# A nanobody against the loop-rich face of a Rieske subunit

A site made mostly of loops asks a binder to solve several chemical problems at once. On the cytochrome bc1 complex Rieske iron-sulfur subunit from an Actinomycetes bacterium, hydrophobic side chains lie among acidic ones and stretches of exposed backbone. Covering the greasy parts risks stripping water from polar groups, which then need new partners.

The target sequence was: MGITRRYLLRTGWKIGGGMLALLAGWTSWELLRPLTVAGASGKMKLGSPANYKAGTATFVNQGRLWVSNADGHLFALSQKCPHLGCRVPFCESSGRFECPCHGSVFDIAGEWISGPSPRGMDQHPLTVENDVLIVDTSQKINGPDHGAVAFLTDSKGPACAGNG

The starting binder, a nanobody (VHH) of 118 residues, was: EVQLVESGGGLVQPGGSLRLSCAASDYSFSDFSFGWYRQAPGKGREFVAAISRRGRTLYADSVKGRFTISRDNSKNTVYLQMNSLRAEDTAVYYCAAYPYRGYEDSYWGQGTQVTVSS

Folding the sequences together gives this model.
């Protein structure tokens, strides 16, 4: 009914060898499997969502995009106007994005208000992971159709002078 | 998914009025903006009016001062009051709903015919 010393030593060596093989396989798999790394796929970390207050638009030069907060909802908006690709600044006095080239106007969520743009400002995918805002600049989402004005509010004041 | 049903279309004389309704179902009405569009035979779809979730409005120049868009969140309904109607307002009128999330561009109703003629 007992187990011989030889059997225990032979089985123990086999168990030990099997565990080493599994560890080697696991470590090799961990070293060889592809990793998703921020920045390598066009993803940018933009800090805490709390840094982007409601009613504000913050330019992120590295991604050539705006982070706007429309009533608690965050957007990553391309600075390129959908009309002909002009850079679209945010006008603090009106609370609107105002394209200087041909006079397209968008609300703080990038929704079209007026002008020749065929749609709202294009967007980048935006997510939150562990209280960090992540934008994927490698992907573009076309802006919303005319009439999509979920976040439209009154103008805060005068348009920026000299915009077309 | 939002389902939209337009109603209130019909035949009216020039200078007359109609009120279109767009009933929304199976959704939280208060989170969306809505728009009215129209399409005359042989022509492309034309933006008419839009209303934000907070009630701000936007109008095409051709209807400004004559048409009024409104919403009643308690009835999940959007209205288009059309006054001083003209022959060029003759079209099928469509209601569209826009979620604030980018990829869901719009949900559309079936349309209601508005005909302005003597």
């Amino acid at each position: 009914m007992g187990i011989t010393r030889r059997y225990l030593l032979r089985t123990g060596w086999k168990i030990g060898g099997g565990m080493l093989a599994l560890l080697a396989g696991w470590t090799s798999w961990e070293l060889l499997r592809p990793l998703t790394v921020a920045g390598a796929s066009g993803k940018m970390k933009l800090g805490s969502p709390a840094n982007y207050k409601a009613g504000t638009a913050t330019f992120v030069n590295q991604g050539r995009l705006w982070v706007s907060n429309a009533d608690g909802h965050l957007f990553a908006l391309s600075q390129k106007c959908p009309h002909l690709g002009c850079r679209v600044p945010f006008c603090e006095s009106s609370g609107r994005f105002e394209c200087p080239c041909h006079g397209s106007v968008f609300d703080i969520a990038g929704e079209w208000i007026s002008g020749p743009s065929p749609r709202g400002m294009d967007q980048h995918p935006l997510t939150v992971e562990n209280d960090v805002l992540i934008v994927d600049t490698s992907q573009k989402i076309n802006g919303p159709d005319h009439g999509a004005v979920a976040f439209l509010t009154d103008s805060k004041g005068p348009a920026c002078a000299g915009n077309g | 998914e939002v389902q939209l049903v337009e109603s209130g279309g019909g035949l009216v004389q020039p200078g007359g009025s109609l009120r279109l309704s767009c009933a929304a179902s199976d959704y939280s009405f208060s989170d969306f903006s809505f728009g009215w569009y129209r399409q005359a035979p042989g022509k492309g779809r034309e933006f008419v009016a839009a209303i934000s979730r907070r009630g701000r409005t936007l109008y095409a120049d051709s209807v400004k001062g004559r048409f009024t868009i409104s919403r009643d969140n308690s009835k999940n309904t959007v209205y288009l009051q059309m006054n001083s109607l003209r022959a060029e307002d003759t079209a099928v009128y469509y209601c569209a709903a826009y979620p604030y999330r980018g990829y869901e561009d719009s949900y559309w109703g079936q349309g209601t015919q508005v005909t302005v003629s003597s």

All structures and binding effects described here were predicted by computation, not measured at the bench. Numbering runs sequentially along each chain and follows no antibody scheme.

## The hydrophobic patch and the CDR3 edge

Trial 1 changed L to M at position 58, in CDR2, and the modelled complex seemed more loosely bound. Binder L58 had rested against target W112 and I113, whereas the variant could not be placed reliably. Methionine is also hydrophobic, so leucine's branched, less flexible shape may have mattered.

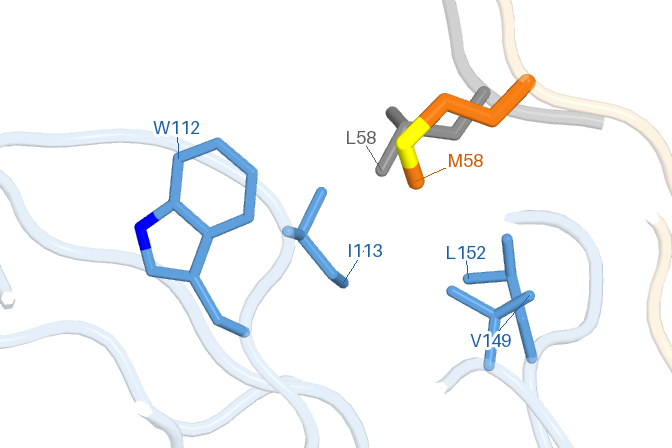
L to M at position 58, with the old side chain gray, the new one orange, and target W112, I113, V149 and L152 blue. The close-ups each come from a single predicted structure, whose polar contacts are dashed; a bond that most other predictions lack is treated as absent in the text.

Trial 2, L to Y at position 58 with Y to M at position 98, was worth a look because it greatly impaired predicted binding. Binder L58 had covered target W112 and I113, and binder Y98 had lain against target G147 and A148. No dependable pose emerged, and the two effects could not be separated. The starting design remained the best so far.

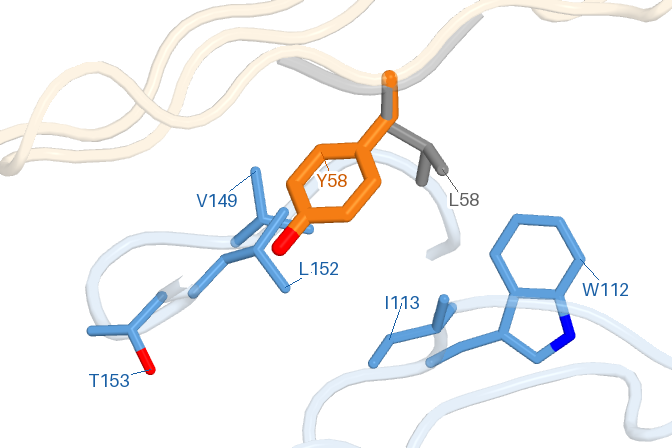
L to Y at position 58, overlaid on the earlier pose beside target W112, I113, V149 and L152.

In trial 3, with Y to R at position 103 and D to Y at position 105, the binder was predicted to hold the target far more firmly. Neither CDR3 position had made a steady contact before. Binder R103 now lay against target F75, A109 and P144, hydrogen-bonded to the A109 backbone and formed a salt bridge with E111. Arginine suits such a mixed surface, with a long nonpolar stem and a charged tip.

Binder Y105 had no steady partner, though removing an aspartate near an acidic target may have helped. Elsewhere, binder Y98 gained a hydrogen bond to target D145. The contacts pointed toward R103, but neither substitution was tested alone. Both were carried forward.

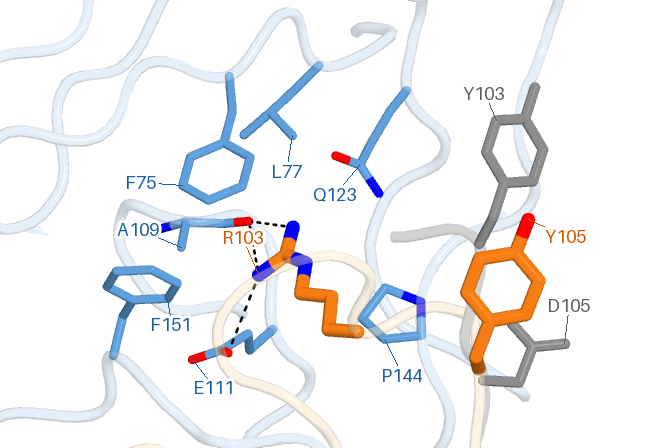
Y to R at position 103 and D to Y at position 105, with the old binder overlaid on the new pose near target F75, A109, E111 and P144.

## The acidic rim and the central loop

The trial 4 variant, R to W at position 56, was predicted to bind worse than the best design so far. Binder R56 had touched target L152 and paired with D154. Tryptophan spread over target L152, T153 and D154 but could not keep the salt bridge, and binder S33 lost its hydrogen bonds to the target backbone. Broader contact apparently did not repay those losses.

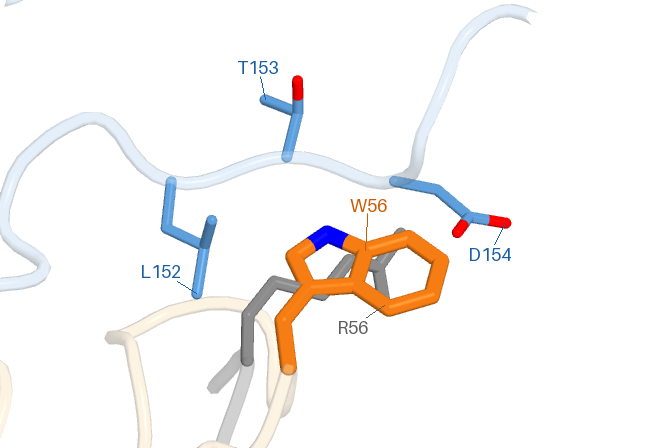
R to W at position 56, beside target L152, T153 and D154.

For trial 5, R to K at position 56 with R to P at position 101, the computed binding call was about unchanged. Lysine preserved the salt bridge to target D154, and proline settled against target H73, which the arginine had only grazed. Binder S33 lost its bond to target G147, and binder E104 its contact with target I141. Gains and losses may have cancelled, and the pair was not kept.

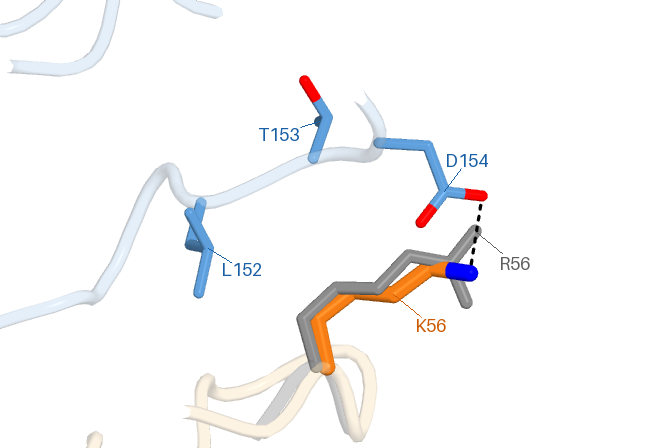
R to K at position 56, beside target L152, T153 and D154.

With S to D at position 33 and L to H at position 58, in trial 6, the modelled complex seemed far more loosely bound. Binder S33, in CDR1, had bonded to the backbone of target G147 and V149, while binder L58 had touched target W112, I113 and L152. The variant had no trustworthy pose. Burying a charge against the loop or putting a polar ring on the hydrophobic patch could each have been costly.

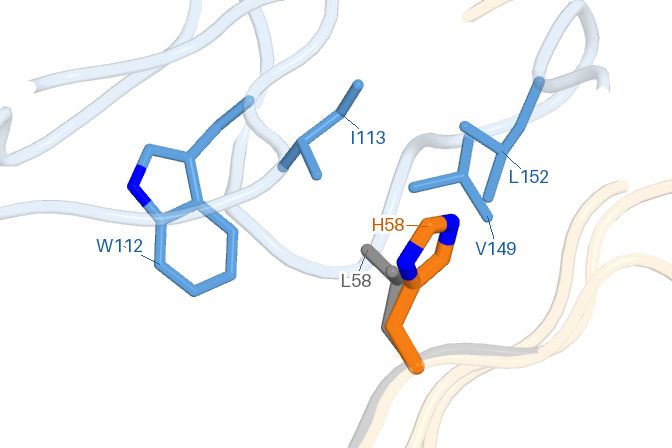
L to H at position 58, overlaid on the earlier pose near target W112, I113, V149 and L152.

Trial 7, Y to R at position 98, deserved attention because it impaired predicted binding. Binder Y98 had hydrogen-bonded to target D145 and lain along D145, G147 and A148. Arginine kept only the A148 contact and formed no salt bridge with D145. The pose shifted and binder S33 lost its hold on target G147 and V149, suggesting that the long, charged side chain fitted poorly here.

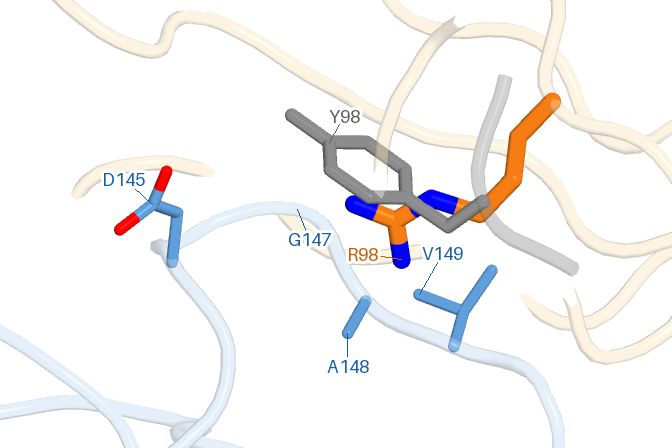
Y to R at position 98, beside target D145, G147, A148 and V149.

The trial 8 variant, S to T at position 52 with Y to H at position 100, was also expected to bind worse. Binder S52 had sat against target V149, which threonine only brushed. Binder Y100 had contacted target H73 and F151, with a hydrogen bond to H73. The shorter histidine touched target A150 and F151 but lost H73. Either substitution could have been responsible, and the trial 3 design stayed in place.

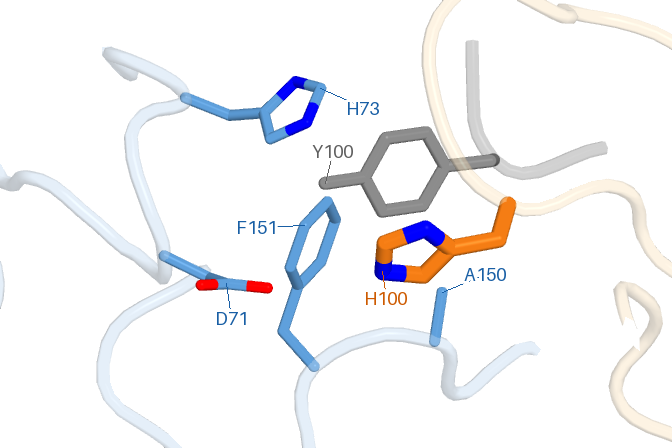
Y to H at position 100, among target D71, H73, A150 and F151.

In trial 9, with R to K at position 56 and G to R at position 102, the modelled binder held the target more firmly. Lysine retained the contact with target L152 and the salt bridge to D154. Binder R102, like the glycine, had no steady partner, while framework F47 regained contact with target G147. The local contacts did not explain the gain, though added positive charge or a less flexible CDR3 might. Both substitutions were kept.

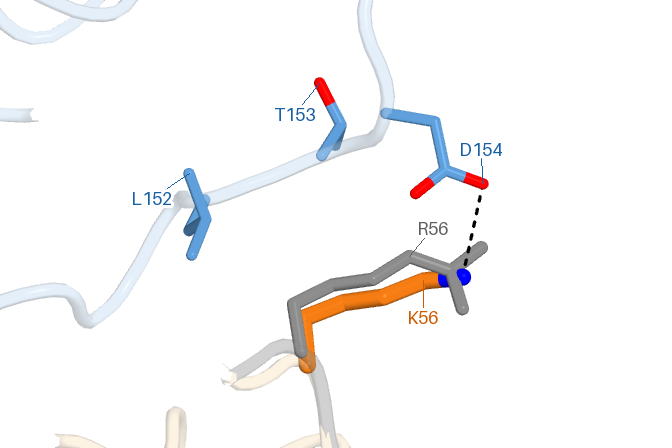
R to K at position 56, with target L152, T153 and D154.

For trial 10, R to M at position 54, predicted binding was about level with the best design so far. The salt bridge from binder R54 to target D71 disappeared, and methionine found no replacement contact. That bridge seemed dispensable, perhaps because binder R53 could also pair with D71. The substitution was not adopted.

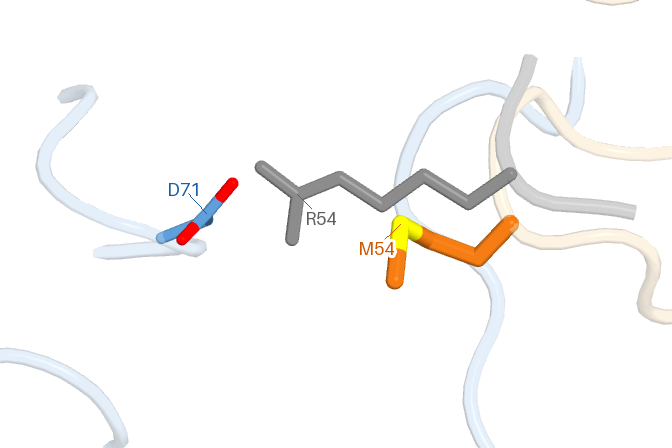
R to M at position 54, near target D71.

With S to K at position 52 and L to F at position 58, in trial 11, the computed complex seemed far more loosely bound. Binder S52 had fitted against target V149 and A150, and binder L58 against target W112 and I113. Both replacements were larger, so crowding was plausible, but there was no reliable pose to confirm it.

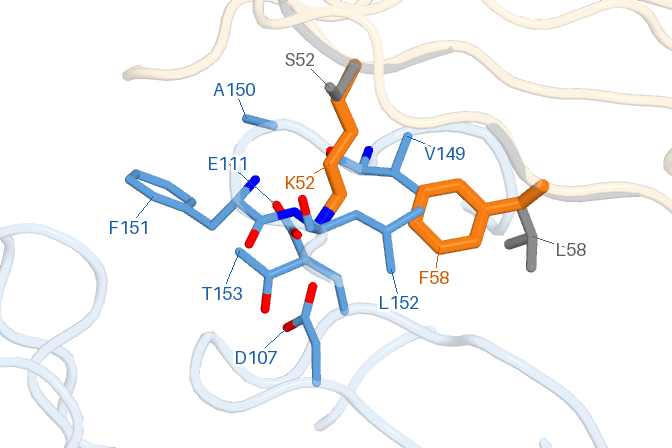
S to K at position 52 and L to F at position 58, overlaid on the earlier pose near target E111, V149, A150, F151 and L152.

## Along CDR3

Trial 12, S to E at position 106, was notable because it sharply impaired predicted binding. Binder S106 had only skimmed target D145, but glutamate brought a negative charge close to that carboxylate. Binder Y98 also lost its hydrogen bond to D145. Repulsion was the likely cause, even at a position that had made little contact.

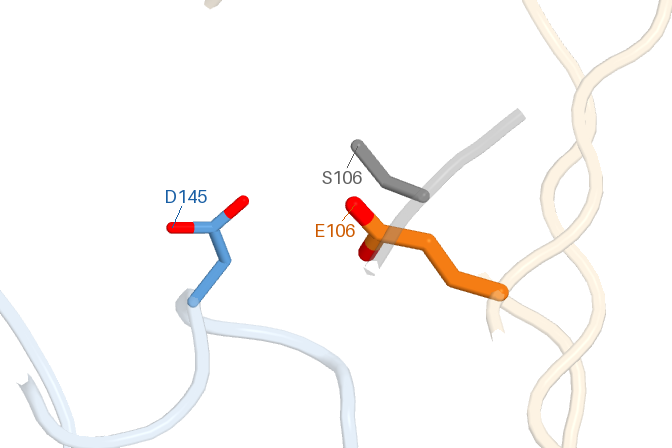
S to E at position 106, near target D145.

In trial 13, with R to P at position 101, the binder was predicted to hold the target more firmly. Binder R101 had lacked a steady contact, whereas proline nestled against target H73 and F151 and may also have stiffened the loop. Binder R103 added a contact with target A148. The proline was carried forward. It had been part of a neutral pair in trial 5, so its benefit may have depended on the neighbouring R102, or been masked there by the lysine.

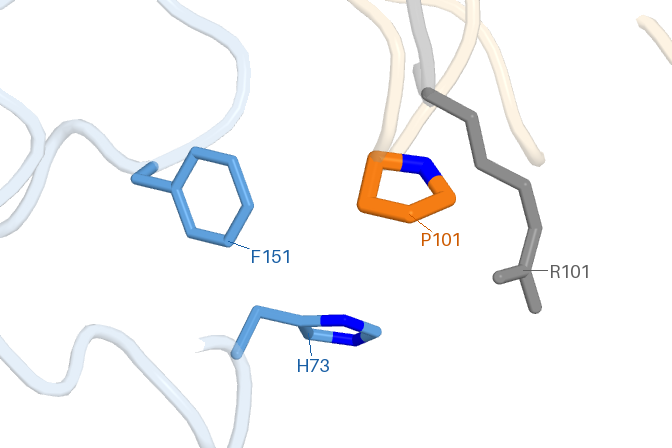
R to P at position 101, beside target H73 and F151.

The trial 14 variant, Y to A at position 98, was expected to bind better. Alanine gave up the tyrosine's contacts with target D145, G147 and A148, and binder R103 lost its salt bridge to target E111. In exchange, binder Y105 bonded to the backbone of target G147, binder Y37 moved its backbone bond from target G147 to H146, and binder L58 reached target V149.

A small side chain may have let its neighbours settle closer. Arginine at position 98 had brought the same Y37 and Y105 bonds yet fared worse, so those bonds alone did not explain the gain. The alanine was kept.

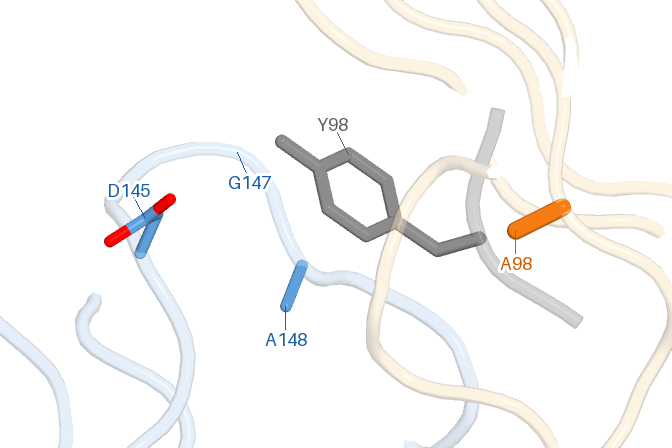
Y to A at position 98, beside target D145, G147 and A148.

## The flanks of CDR2

For trial 15, I to F at position 51 with T to W at position 57, predicted binding was weakened relative to the best design so far. Before and after, binder position 51 only grazed target V149, and position 57 only grazed target L152. The contacts did not explain the loss, and neither substitution was kept.

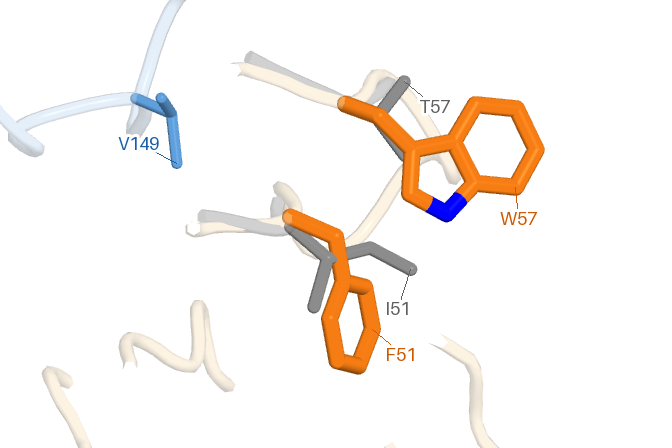
I to F at position 51 and T to W at position 57, with target V149.

## The interface as a whole

The best design overall came from trial 14 and was predicted to bind far better than the start. It carried the new residues K56, A98, P101, R102, R103 and Y105.

Its sequence was: EVQLVESGGGLVQPGGSLRLSCAASDYSFSDFSFGWYRQAPGKGREFVAAISRRGKTLYADSVKGRFTISRDNSKNTVYLQMNSLRAEDTAVYYCAAAPYPRREYSYWGQGTQVTVSS

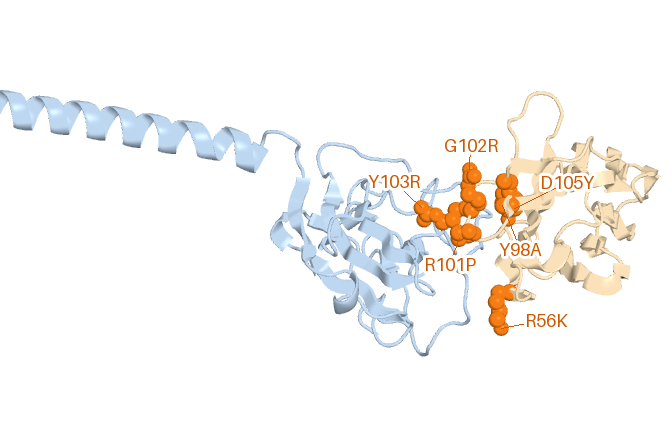
The whole final complex, with the target pale blue, the binder pale orange and side chains that differ from the start as orange spheres.

The predictions favored leucine at binder position 58, against target W112, I113 and V149. Every variant that replaced it fared worse, although only methionine was tested alone. Around the target's central loop they favored small binder residues, namely A98 and, on evidence from paired substitutions, S33 and S52. Binder Y37 and Y105 supplied hydrogen bonds to that loop's backbone.

They also favored the rings of binder Y100 and P101 against target H73 and F151, a long hydrogen-bond donor such as binder R103 reaching target A109 and Q123, and a positive side chain at binder position 56 facing target D154. The charge at binder position 54 appeared optional. They disfavored an acid near target D145, arginine at binder position 98, tryptophan at 56, and the pair of aromatic residues at 51 and 57.